User: The target is a histidine kinase from Enterobacterales: MEQITSTESQLAESFKDLGAQYASEREVLSKIYNDLSHKNNTISNKDIILALLQLLEEEKDVIKLDIYRQALEIVVQQTPDDASY

The starting nanobody, numbered sequentially along its chain: QLQLVESGGGLVQAGGSMRLSCAASGFISRTIMGWHRQAPGKQRELVAKILKDVTKYDDSVKGRFTISRDNTKNTVYLQMNSLKVEDTAVYYCAAKSLASPNPEDYWGQGTQVTVSS

Backbone model:
């Protein structure tokens, strides 16, 4: 059945720590996660980054763009640089 | 203000390869970097973008082009293989900072890529 991965656990912890000032960003991240989970059993930070890049490309509302940008910054800060840093 | 300088463009035969470079005047680690192109009479279109090690490509270049970055040099590359005449365009490096709540895209001056048959 479903199995929680280390990446999924990391994302869940991140959502809990955001606080009230990031409520919209938390909701966006949760929606992306839930939408992706309909297709895959495991969701990585890279999958969420790709989804946000798509949203930033398609959206024209300045308020939503800022929410997506800030959501993306949150995920990027928690995505470690690889060996090529 | 972030400045972007493209290099590496020129003339190449169809089927050939070319690598474009984009040197940034500042740190690009939290910046969406990308390449766009504009062919004569067409609108500017996204070719590829990269944030961290996550890449996204236009369908017309998938499998032929590879975007990469070197954070120590603040430089982004576009490796273009199996070039086709329809790849002929001015290629622009672009950047969007995640740190700015109202980011305008930053653009280079562009570099011409011409693919001859």

Expert: Structures and binding changes are computed, not measured, with outcomes reflecting how a prediction model rates each variant's interface.

User: What does the first trial, K52G in CDR2, do?

Expert: It is predicted to impair binding. Binder Lys52 forms a salt bridge with target Asp81, which glycine cannot make. That loss may be responsible, though the variant cannot be placed reliably.

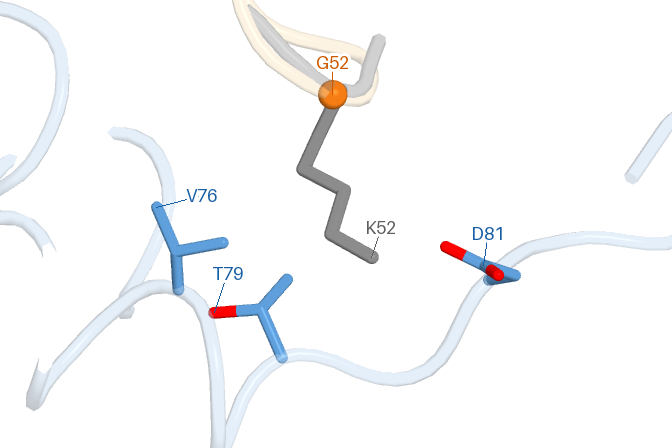
K52G overlaid on the earlier pose near target Asp81, with the old side chain gray, the new residue orange and target residues blue. Dashes in these pictures mark polar contacts in a single prediction; the discussion ignores those that don't recur across predictions.

User: What about I32L in CDR1?

Expert: Predicted affinity is about the same. Both residues rest against target Leu53, so these similar hydrophobic side chains appear interchangeable here.

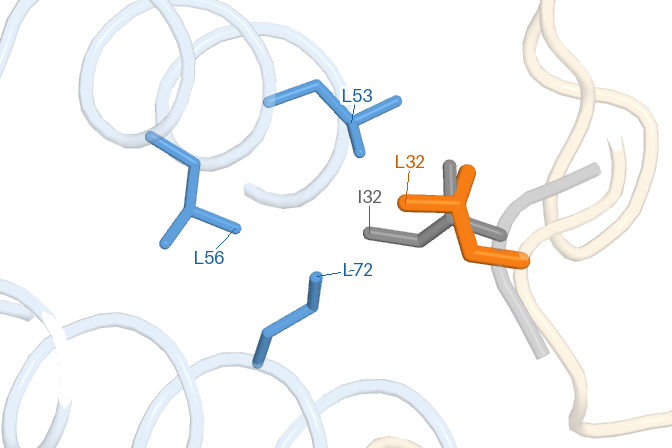
I32L beside target Leu53, Leu56 and Leu72.

User: And S100Y in CDR3?

Expert: Predicted affinity holds steady. Serine's backbone hydrogen bond to target Arg69 gives way to tyrosine packing against target Gln70, possibly an even trade.

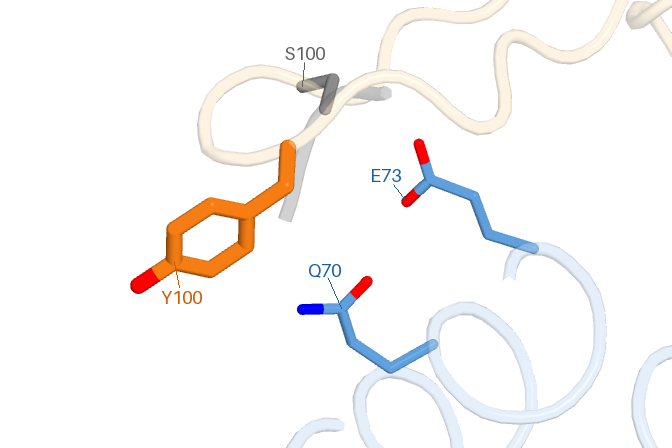
S100Y with target Gln70 and Glu73.

User: How does L98N in CDR3 fare?

Expert: This replacement is expected to reduce affinity. Binder Leu98 lies against target Leu72, Glu73 and Val76, while its backbone hydrogen-bonds to target Arg69. The variant's placement is uncertain, but polar asparagine probably suits this largely hydrophobic patch poorly.

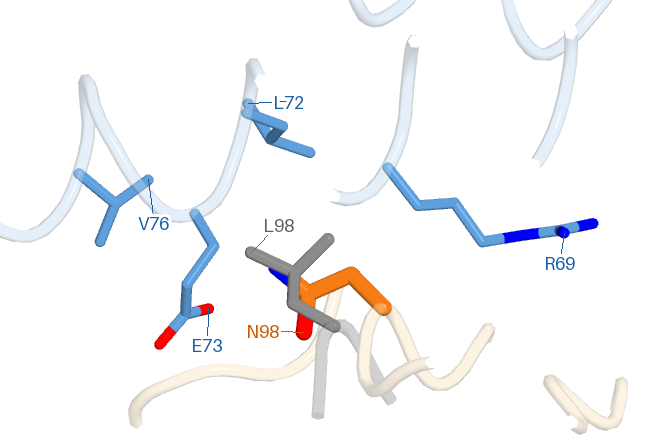
L98N among target Arg69, Leu72, Glu73 and Val76.

User: What happens with I32F?

Expert: Predicted affinity hardly moves. The binder adopts a different pose, however: where isoleucine meets target Leu53, phenylalanine meets target Ile49, Val76 and Tyr85. A similar outcome can therefore conceal a different interface.

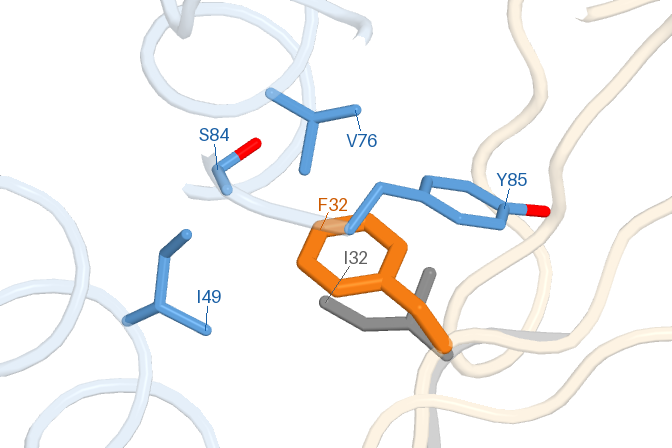
I32F near target Ile49, Val76 and Tyr85, with the old binder overlaid on the new pose.

User: And D53G in CDR2?

Expert: Predicted affinity rises, making this the best design so far. Binder Asp53 forms a salt bridge with target Lys46 but also sits near the negative charge of target Asp82. Glycine only grazes these residues, and binder Lys52 gains packing against target Ile49. Relief from repulsion or crowding may outweigh the lost bridge.

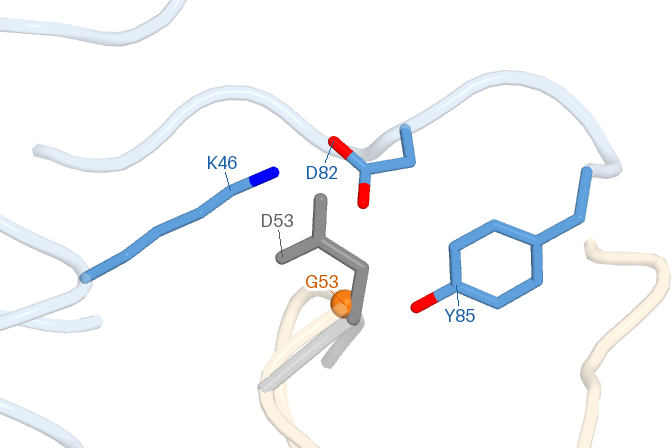
D53G beside target Lys46, Asp82 and Tyr85.

User: With D53G carried forward, what does K52L do?

Expert: It leaves predicted affinity about level, so lysine stays. Leucine loses the salt bridge to target Asp81 and a hydrogen bond to the backbone of target Thr79, but still packs against both and against target Val76. Together with K52G, this suggests that packing matters more here than charge.

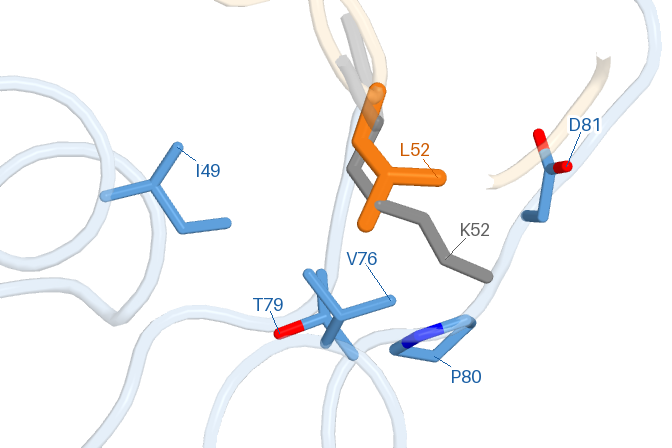
K52L with target Val76, Thr79 and Asp81.

User: What about P101L in CDR3?

Expert: The variant is inferior by the score. Proline only brushes target Asp66, and leucine finds no lasting contact. Elsewhere, binder Arg30 loses its salt bridge to target Glu73. The local contacts explain little, though proline may help shape the loop.

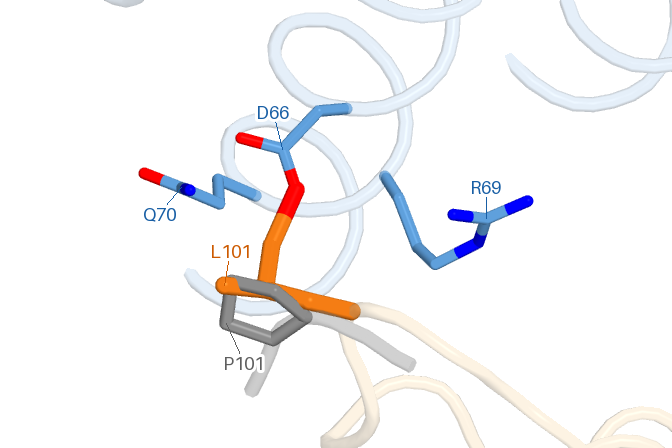
P101L near target Asp66, Arg69 and Gln70.

User: How does V54F in CDR2 turn out?

Expert: Predicted affinity falls sharply. Binder Val54 nestles against target Lys46, Ile49 and Leu50, whereas the variant has no dependable pose. The aromatic ring is probably too large for that space.

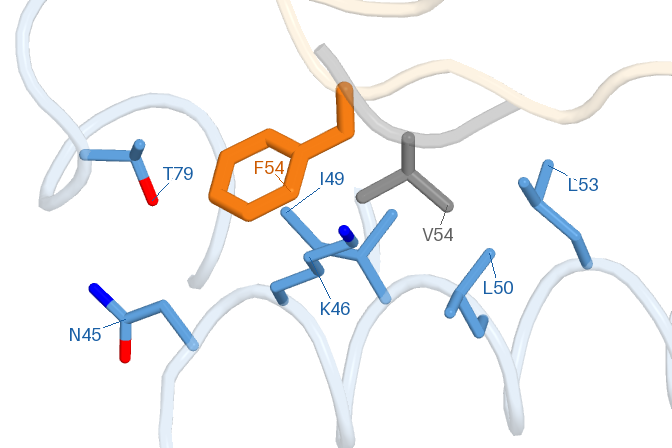
V54F among target Lys46, Ile49, Leu50 and Leu53.

User: And R30K in CDR1?

Expert: Little change in affinity is expected. Arginine forms a salt bridge with target Glu73 and lies against target Val76 and Gln77; lysine keeps only the Val76 contact. A hydrogen bond gained between binder Lys56 and target Gln54 may compensate.

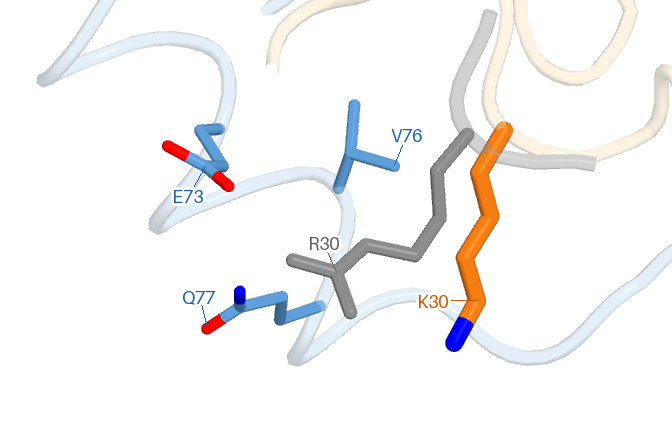
R30K beside target Glu73, Val76 and Gln77.

User: What does G53R do?

Expert: It is predicted to impair binding severely. Glycine lightly touches target Lys46, Asp82 and Tyr85, and the arginine variant cannot be positioned with confidence. Since aspartate also trails glycine, size or backbone flexibility may matter more than charge.

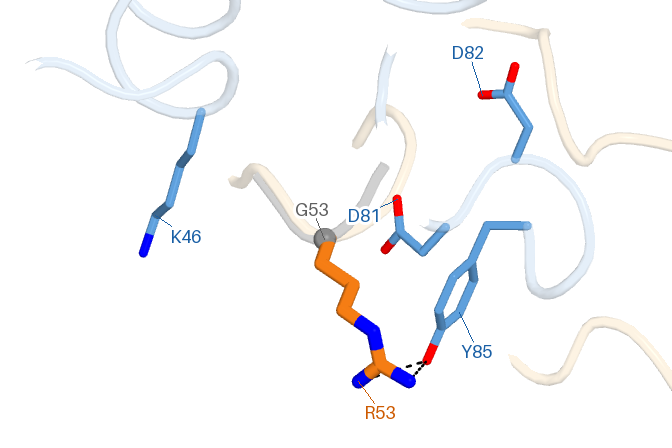
G53R with target Lys46, Asp81, Asp82 and Tyr85.

User: What about V54Y?

Expert: Predicted affinity is far lower. Valine's fit against target Lys46, Ile49 and Leu50 again gives way to an uncertain pose, supporting the idea that a ring is too bulky here.

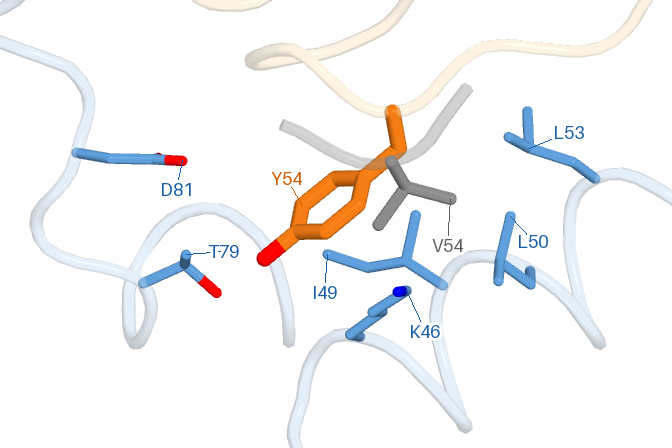
V54Y near target Lys46, Ile49 and Leu50.

User: And A99S in CDR3?

Expert: The two designs are comparable by the score. Alanine's backbone hydrogen-bonds to target Arg69, while serine makes no consistent contact, and binder Arg30 loses its bridge to target Glu73. The contacts do not explain why this costs so little.

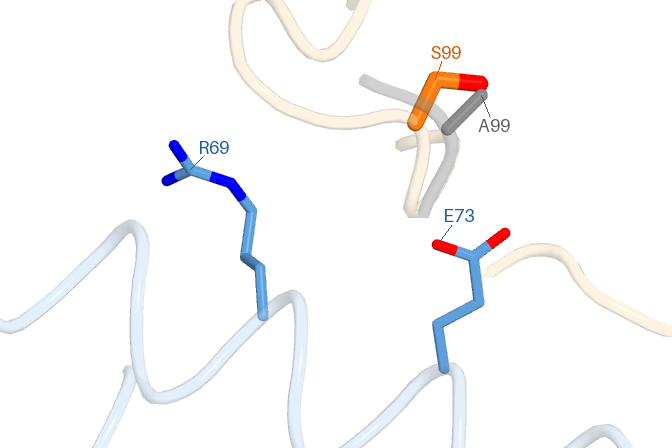
A99S beside target Arg69 and Glu73.

User: How does K49N in CDR2 fare?

Expert: Predicted affinity is essentially unchanged. In the best design so far, binder Lys49 only skims target Leu53 and Glu57, so probably little is lost when asparagine fails to engage them.

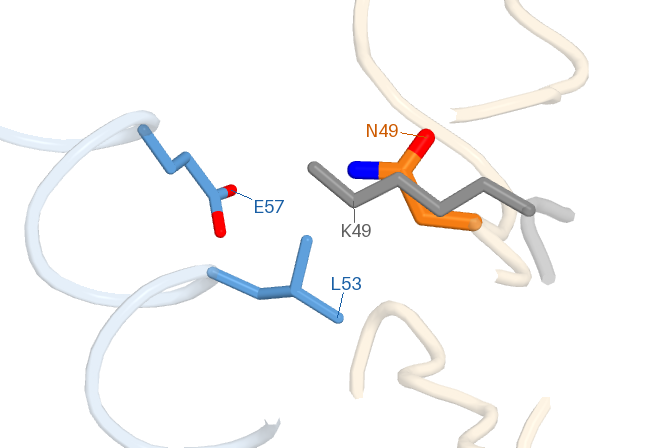
K49N with target Leu53 and Glu57.

User: What happens with K56L in CDR2?

Expert: It is expected to enhance affinity, and joins D53G in the best design so far. Lysine rests on target Leu50, whereas leucine settles against target Leu53 and Gln54. Binder framework residue Leu46 also gains contact with target Glu57. A nonpolar side chain plausibly suits this leucine-rich helix face better.

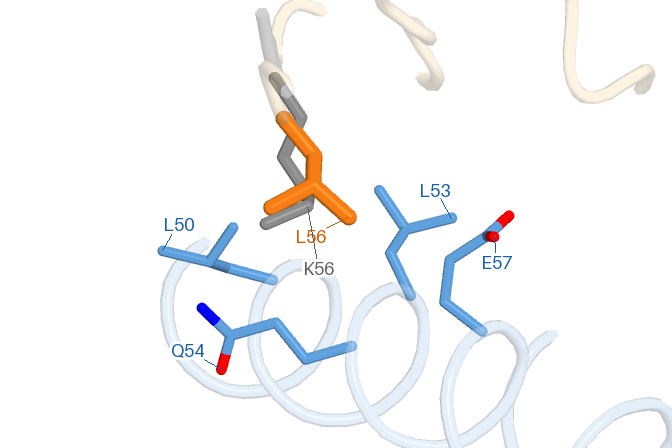
K56L among target Leu50, Leu53, Gln54 and Glu57.

User: And L51I in CDR2?

Expert: Predicted affinity is higher, so this replacement is kept too. Leucine contacts target Ile49, Leu53, Leu72 and Val76; isoleucine retains only Leu53 and Val76. Meanwhile, binder Ser100 gains hydrogen bonds to target Arg69 and Glu73. The different branching may let CDR3 sit more favorably.

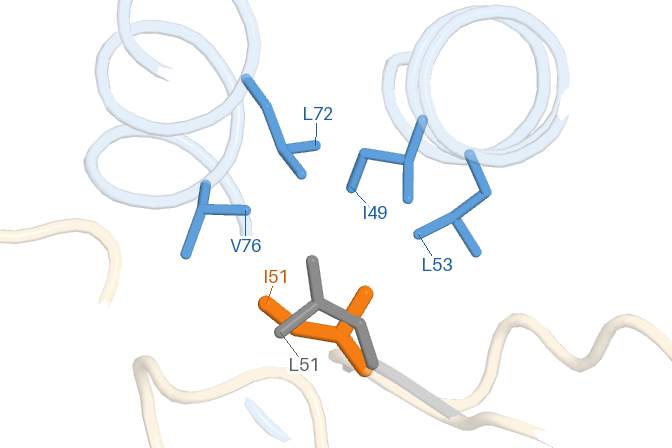
L51I beside target Ile49, Leu53, Leu72 and Val76.

User: What does G53T do?

Expert: Predicted affinity falls. Glycine has no persistent contact in this design, while threonine hydrogen-bonds to target Lys46. However, binder Lys52 loses its packing against target Ile49 and its hydrogen bond to target Thr79, and binder Arg30 leaves target Val76. A side chain here seems to disturb other contacts.

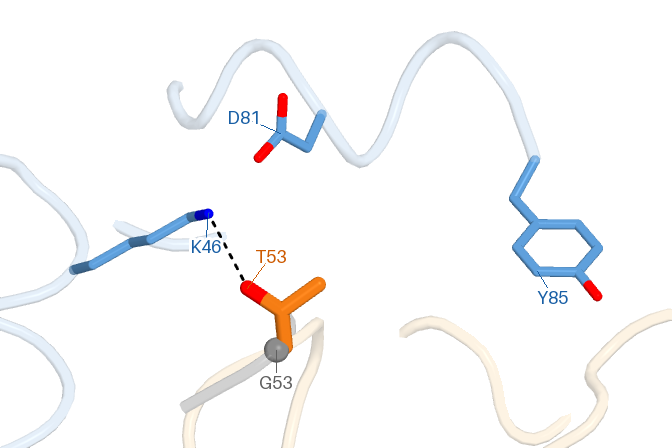
G53T near target Lys46, Asp81 and Tyr85.

User: Which design is best overall?

Expert: The one combining L51I, D53G and K56L: QLQLVESGGGLVQAGGSMRLSCAASGFISRTIMGWHRQAPGKQRELVAKIIKGVTLYDDSVKGRFTISRDNTKNTVYLQMNSLKVEDTAVYYCAAKSLASPNPEDYWGQGTQVTVSS

Its predicted affinity is far higher than the starting design's, with moderate confidence in the modelled interface.

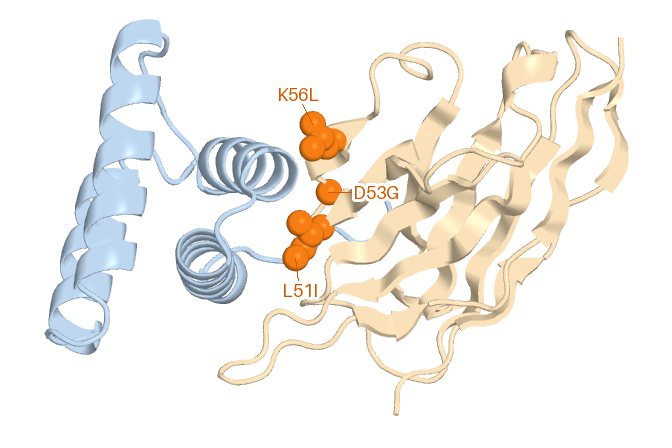
The final complex, with the target pale blue, the binder pale orange and the changed side chains as orange spheres.

User: What does this target want from a binder?

Expert: The predictions favor aliphatic side chains against the target's helical surface around Ile49, Leu50, Leu53, Leu72 and Val76. Binder Ile51, Val54, Leu56 and Leu98 supply them, supported by Ile32.

At the edges, binder position 52 appears to need a side chain long enough to pack near target Thr79 and Asp81, with lysine or leucine both serving. Binder Ser100 hydrogen-bonds to target Arg69 and Glu73, while individual salt bridges often seem dispensable.

On the binder, the predictions also favor keeping Pro101 and leaving position 53 as glycine rather than aspartate, arginine or threonine. They argue against aromatic rings at 54, glycine at 52 and polar asparagine at 98.